# Antibody substitutions against a Woesebacteria transcriptional regulator

A site that combines hydrophobic side chains, exposed loop backbone and charged helix residues asks a binder to cover nonpolar surface while also supplying polar partners. The target here is a winged helix family two-component transcriptional regulator from Candidatus Woesebacteria, possibly a single domain of it. All structures are modeled, and every binding outcome is a prediction drawn from them rather than a measurement.

Target sequence: MKKVLVVDDDPDLQKIYSEKLTASGYETLLAPDATQALYLAKNNKPDLILLDIMLPPGANGFDVYEELQKDDDLKNIPVIVFTNLDTEKDMAEQMGIKDYIIKAELTPAQIVERVKEKIGS

Starting antibody Fv: VH: QVKLVQSGAEVKKPGASVKVSCKASGYIFQVSAHAWVRQAPGQGLEWIGEIDLFYRTINYAQKFQGRATMTADTSTSTVYMELSSLRSEDTAVYYCARERKIAVAMEVWGQGTTVTVSS VL: DIQMTQSPSSLSASVGDRVTITCQASQDIDDYLNWYQQKPGKAPKLLIYYADTLESGVPSRFSGSGSGTDYTFTISSLQPEDIATYYCQQHEDYPITFGGGTKVEIK

HC and LC denote the antibody's heavy and light chains, each numbered sequentially. Initially, HC CDR-H1 lies against target Phe62, Met91, Gln94 and Met95. CDR-H2 meets the target loop from Ile53 to Asn60, and CDR-H3 faces a helix bearing Asp63, Glu66, Glu67 and Lys70. Each step is built on the running best and compared with it.

## Step 1: HC p.Ile102Val

HC p.Ile102Val in CDR-H3 is predicted to preserve affinity for the target. Isoleucine rests against target Leu38, Ala59, Asp63 and Glu67, and the shorter valine keeps all but Ala59. That contact appears dispensable, but removing it offers no advantage, so the starting design remains the running best.

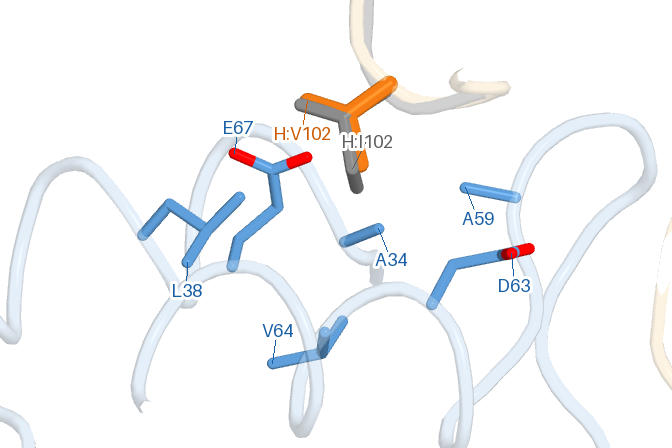
HC p.Ile102Val near target Leu38, Ala59, Asp63 and Glu67, with the old side chain gray, the new one orange and target residues blue. Only one of the repeated predictions is pictured each time, with dashes for its possible hydrogen bonds; the description keeps to bonds found in a majority of the models.

## Step 2: HC p.Ile28Val

Owing to HC p.Ile28Val in CDR-H1, the modeled complex strengthens. Both side chains lie against Gln94 and Met95 on a target helix. Valine may fit this surface more comfortably while remaining branched and nonpolar, although the unchanged contacts do not establish a cause. The substitution is carried forward.

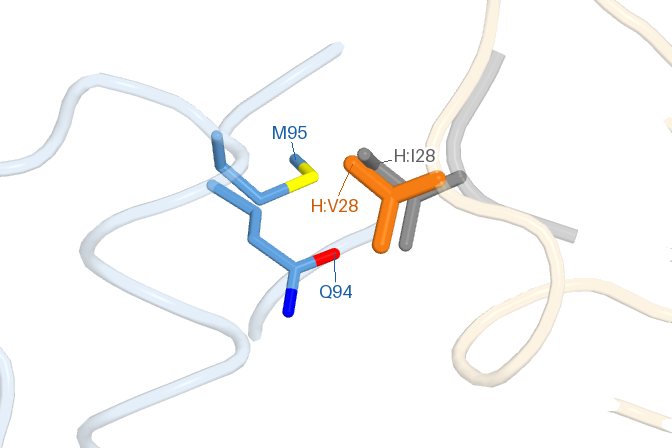
HC p.Ile28Val beside target Gln94 and Met95.

## Step 3: LC p.Tyr32Arg

The LC p.Tyr32Arg change in CDR-L1 seems to do nothing to predicted binding. Neither the aromatic ring nor the positively charged replacement makes lasting contact with the target, which probably explains the tolerance. Tyrosine is retained.

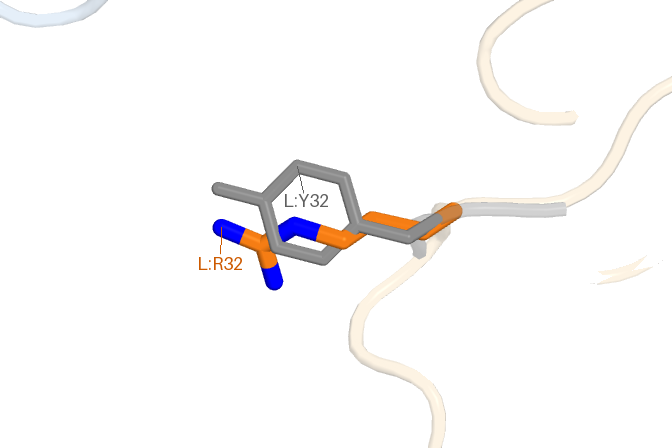
LC p.Tyr32Arg, with no target residue near enough to draw.

## Step 4: LC p.Asp30Ser

For LC p.Asp30Ser, predicted binding moves in neither direction. This CDR-L1 position has no consistent target partner before or after, so removing its negative charge breaks no interaction across the interface. The running best is unchanged.

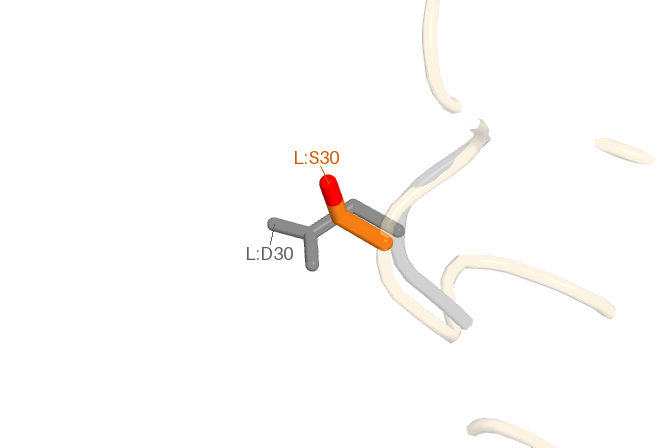
LC p.Asp30Ser, with no target residue within drawing range.

## Step 5: HC p.Phe54Asn

HC p.Phe54Asn in CDR-H2, compared with the running best, is predicted to reduce affinity sharply. Phenylalanine sits among target Ile53, Met54, Asn60, Phe62 and Met91, a largely hydrophobic cluster. The variant cannot be placed reliably on the target, so its contacts are unknown. A small polar amide presumably cannot replace the ring's nonpolar surface, and phenylalanine stays.

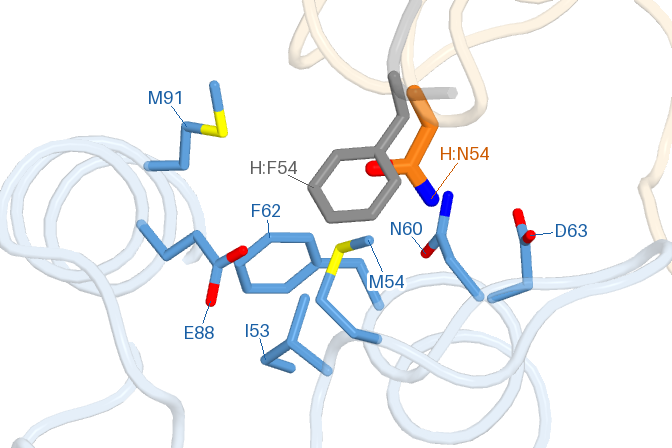
HC p.Phe54Asn, superimposed on the earlier design's pose, among target Ile53, Met54, Phe62 and Met91.

## Step 6: HC p.Glu99Val

With HC p.Glu99Val in CDR-H3, the complex is expected to strengthen. Neither residue touches the target persistently, so direct contacts do not explain the gain. Removing a negative charge from a loop that faces an acidic helix may help, or valine may alter the loop's conformation. This variant becomes the running best.

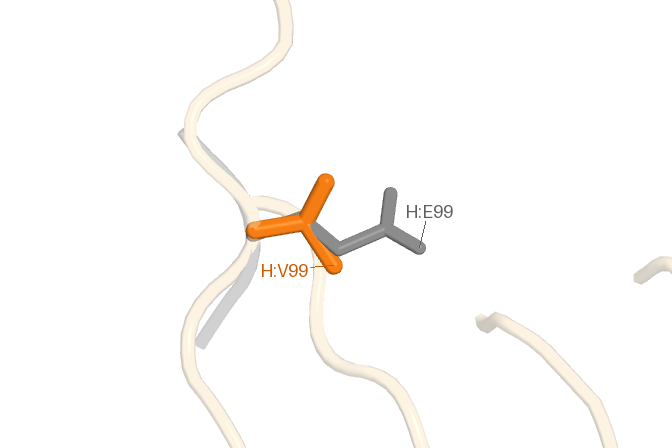
HC p.Glu99Val, with no target residue close enough to show.

## Step 7: HC p.Phe54Trp

The HC p.Phe54Trp change seems to hurt predicted binding severely. Tryptophan meets the same target residues as phenylalanine: Ile53, Met54, Asn60, Phe62, Glu88 and Met91. Elsewhere, HC Gln30 loses a hydrogen bond to target Gln94. The larger indole may fit poorly and shift the neighboring loop. Together with the asparagine result, this suggests that both size and nonpolar character matter. Phenylalanine is kept.

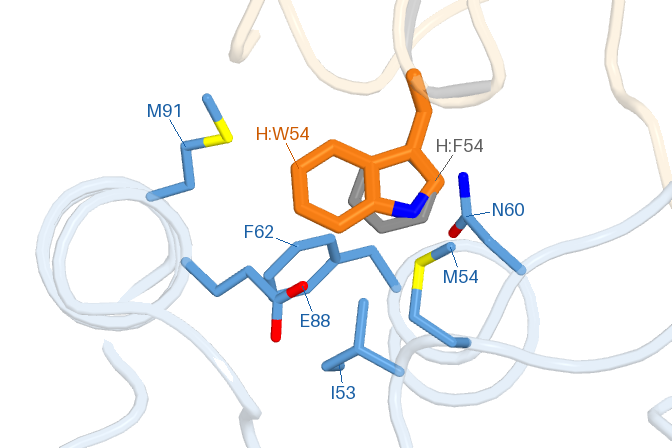
HC p.Phe54Trp among target Ile53, Met54, Phe62, Glu88 and Met91.

## Step 8: HC p.Ile102Val

For HC p.Ile102Val, now in the background of HC Val28 and Val99, predicted binding holds level. Valine again keeps target Leu38, Asp63 and Glu67 and gives up Ala59. HC Tyr55 also stops packing against Ala59, reinforcing the inference that this alanine's packing contributes little. Isoleucine remains.

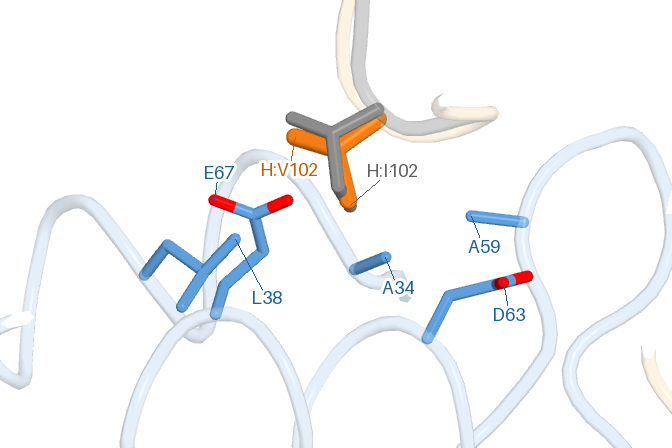
HC p.Ile102Val facing target Leu38, Ala59, Asp63 and Glu67.

## Step 9: HC p.Tyr55Ser

HC p.Tyr55Ser in CDR-H2 is predicted to reduce affinity. Tyrosine lies against target Met54, Pro56, Ala59 and Asn60 and hydrogen bonds to the backbone of Leu55 and Ala59. Serine sustains no target contact, and the backbone hydrogen bond between HC Val31 and target Asn60 disappears. A hydroxyl without the ring's reach and surface appears insufficient, and the substitution is discarded.

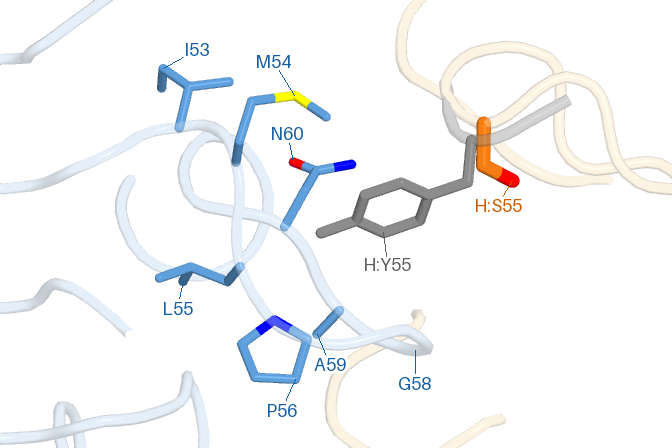
HC p.Tyr55Ser beside target Met54, Leu55, Pro56, Ala59 and Asn60.

## Step 10: HC p.Tyr55Met

Owing to HC p.Tyr55Met, the modeled complex weakens greatly. Of tyrosine's target partners, methionine retains only Met54. The hydrogen bonds to the loop backbone are lost, as is the link from HC Val31 to target Asn60. A flexible hydrophobic chain seems a poor replacement for a rigid ring with a polar tip, and tyrosine stays.

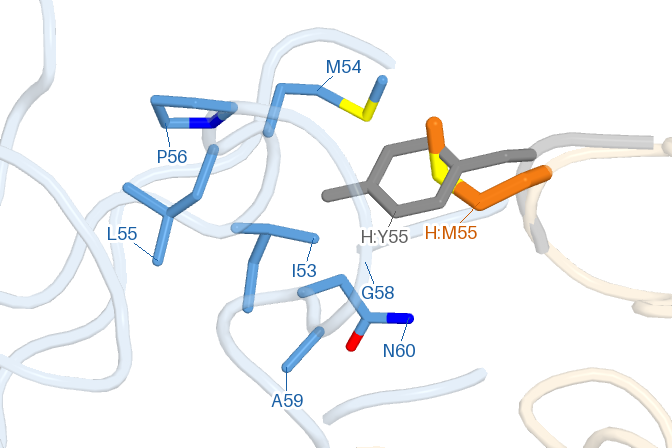
HC p.Tyr55Met alongside target Met54, Leu55, Pro56 and Asn60.

## Step 11: HC p.Arg100Lys

The HC p.Arg100Lys change in CDR-H3 appears neutral for predicted binding. Like arginine, lysine forms a salt bridge with target Glu67 while lying near the similarly charged Lys70. HC Tyr55 loses its packing on target Ala59 without evident cost. Either cation seems adequate, and the running best keeps arginine.

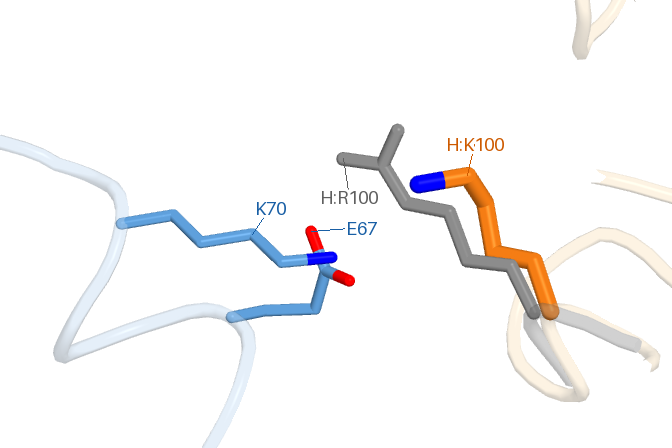
HC p.Arg100Lys near target Glu67 and Lys70.

## Step 12: HC p.Asp52Gln

For HC p.Asp52Gln in CDR-H2, the direction of predicted binding is downward. Both residues only graze target Gly58, so the contacts leave the loss unexplained. The short carboxylate may help shape the loop that presents HC Phe54 and Tyr55 in a way the longer, neutral amide cannot. Aspartate is retained.

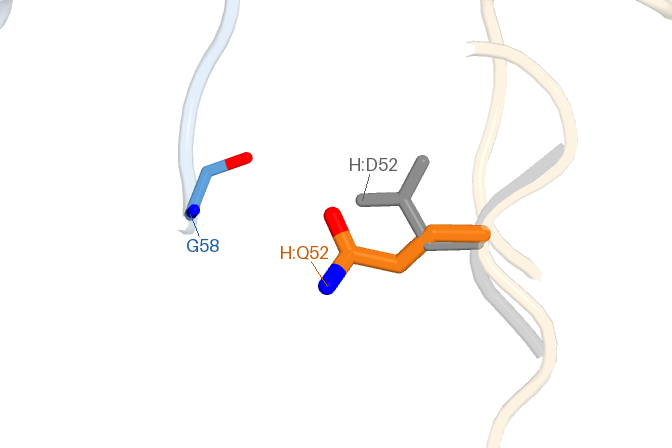
HC p.Asp52Gln near target Gly58.

## Step 13: HC p.Tyr55Gln

HC p.Tyr55Gln, compared with the running best, is predicted to lower affinity. Glutamine hydrogen bonds to the backbone of target Gly58 instead of Leu55 and Ala59, and tyrosine's packing against the loop is gone. HC Val31 again loses its bond to target Asn60. The new polar contact apparently cannot compensate, and the variant is set aside.

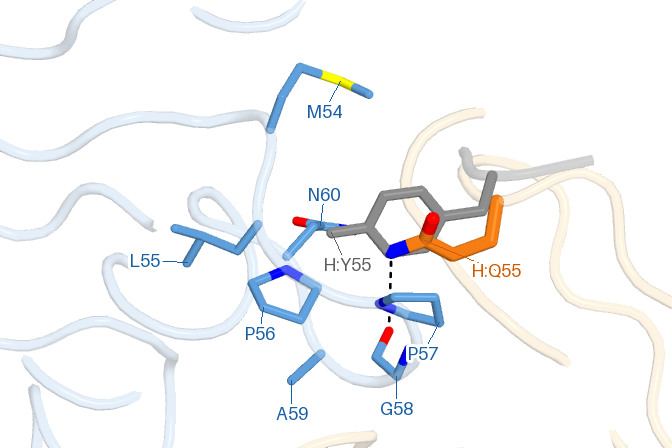
HC p.Tyr55Gln beside target Leu55, Pro56, Gly58 and Ala59.

## Step 14: HC p.Val28Ala

With HC p.Val28Ala, the complex is expected to weaken. Valine rests on target Gln94 and Met95, whereas alanine scarcely reaches them. Since valine also outperforms isoleucine, this CDR-H1 position seems to prefer an intermediate size, with enough bulk to maintain packing. Valine stays.

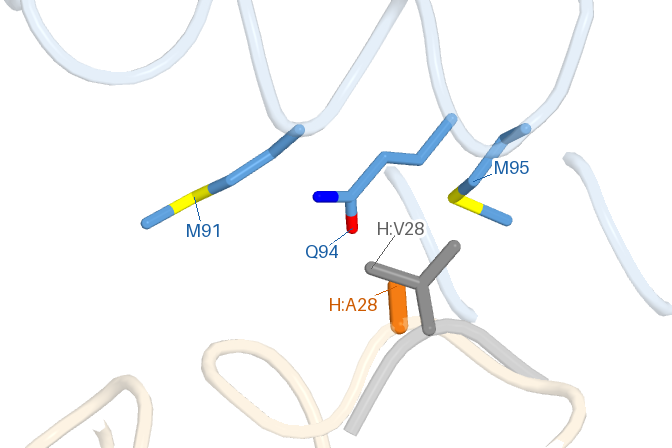
HC p.Val28Ala near target Met91, Gln94 and Met95.

## Step 15: HC p.Tyr55His

The HC p.Tyr55His change seems to hurt predicted binding substantially. Histidine touches target Pro57 and Asn60 and hydrogen bonds to the Gly58 backbone, abandoning tyrosine's contacts with Met54, Leu55, Pro56 and Ala59. The bond from HC Val31 to target Asn60 survives, so its loss cannot account for every decline at this position. A smaller polar ring appears not to reproduce tyrosine's fit, and it is not adopted.

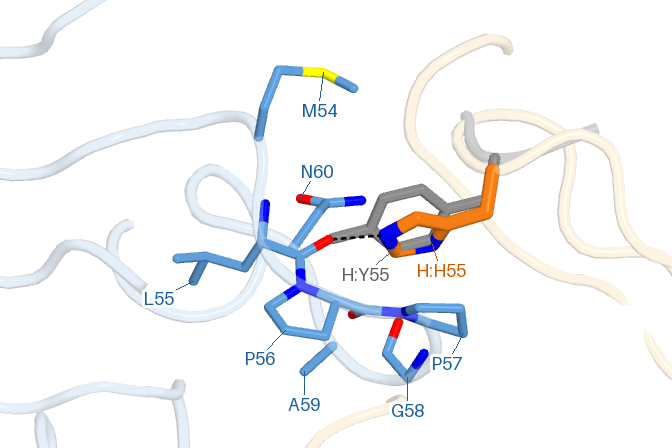
HC p.Tyr55His beside target Pro56, Pro57, Gly58 and Asn60.

## Step 16: HC p.Val31Thr

For HC p.Val31Thr in CDR-H1, predicted binding shows no clear shift. Threonine preserves both the backbone hydrogen bond with target Asn60 and the packing against Phe62 and Met91. Its close resemblance to valine in shape probably lets it fill the same space despite the hydroxyl. The running best keeps valine.

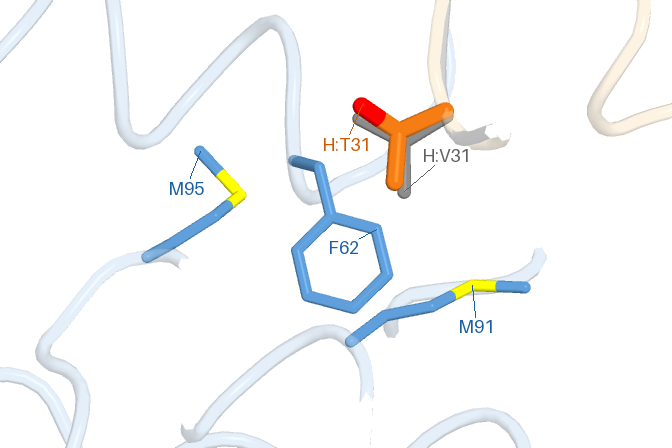
HC p.Val31Thr near target Phe62, Met91 and Met95.

## Step 17: HC p.Tyr55Arg

HC p.Tyr55Arg is predicted to reduce affinity for the target. Arginine hydrogen bonds to the backbone of target Leu55, Pro56, Gly58 and Ala59, but its packing is confined to Pro57, and HC Val31 loses its bond to target Asn60. Even extensive hydrogen bonding seems unable to replace tyrosine's fit against the loop. The substitution is not kept.

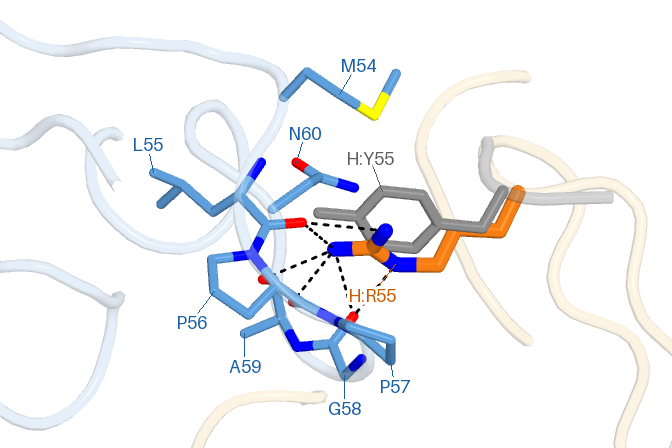
HC p.Tyr55Arg alongside target Leu55, Pro56, Pro57, Gly58 and Ala59.

## The resulting design

The overall best design carries HC p.Ile28Val and HC p.Glu99Val. It is predicted to bind better than the starting antibody, with moderate confidence in the modeled interface.

Final antibody Fv: VH: QVKLVQSGAEVKKPGASVKVSCKASGYVFQVSAHAWVRQAPGQGLEWIGEIDLFYRTINYAQKFQGRATMTADTSTSTVYMELSSLRSEDTAVYYCARVRKIAVAMEVWGQGTTVTVSS VL: DIQMTQSPSSLSASVGDRVTITCQASQDIDDYLNWYQQKPGKAPKLLIYYADTLESGVPSRFSGSGSGTDYTFTISSLQPEDIATYYCQQHEDYPITFGGGTKVEIK

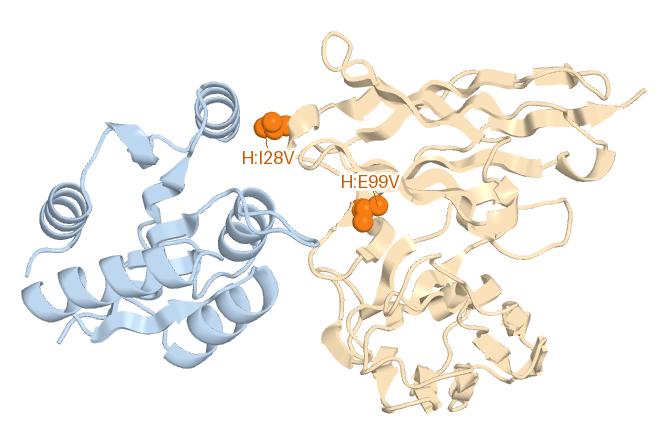
The whole final complex, with the target pale blue, the antibody pale orange and the side chains that differ from the start as orange spheres.

## What the predictions favor at this site

The predictions favor a heavy-chain interface anchored by the CDR-H2 aromatics. HC Phe54 suits the cluster around target Ile53, Met54, Phe62 and Met91, where a small amide and a larger ring both fare far worse. HC Tyr55 combines packing on target Met54 and Pro56 with hydrogen bonds to the loop backbone, a combination that serine, methionine, glutamine, histidine and arginine all lack. Nearby, HC Asp52 is preferred to glutamine despite minimal contact.

In CDR-H1, compact branched side chains are favored: valine at HC position 28 against target Gln94 and Met95, and valine or threonine at HC position 31. In CDR-H3, HC position 100 accepts arginine or lysine opposite target Glu67, position 102 accepts isoleucine or valine, and position 99 prefers valine to glutamate. Salt bridges from HC Arg98 to target Glu66 and from HC Glu107 to target Lys70 are present but untested, as are the contacts of HC Gln30 and Lys101. The light-chain substitutions examined make little difference. The models chiefly argue against replacing either CDR-H2 aromatic, trimming HC Val28 to alanine, or trading fitted ring packing for additional hydrogen bonds.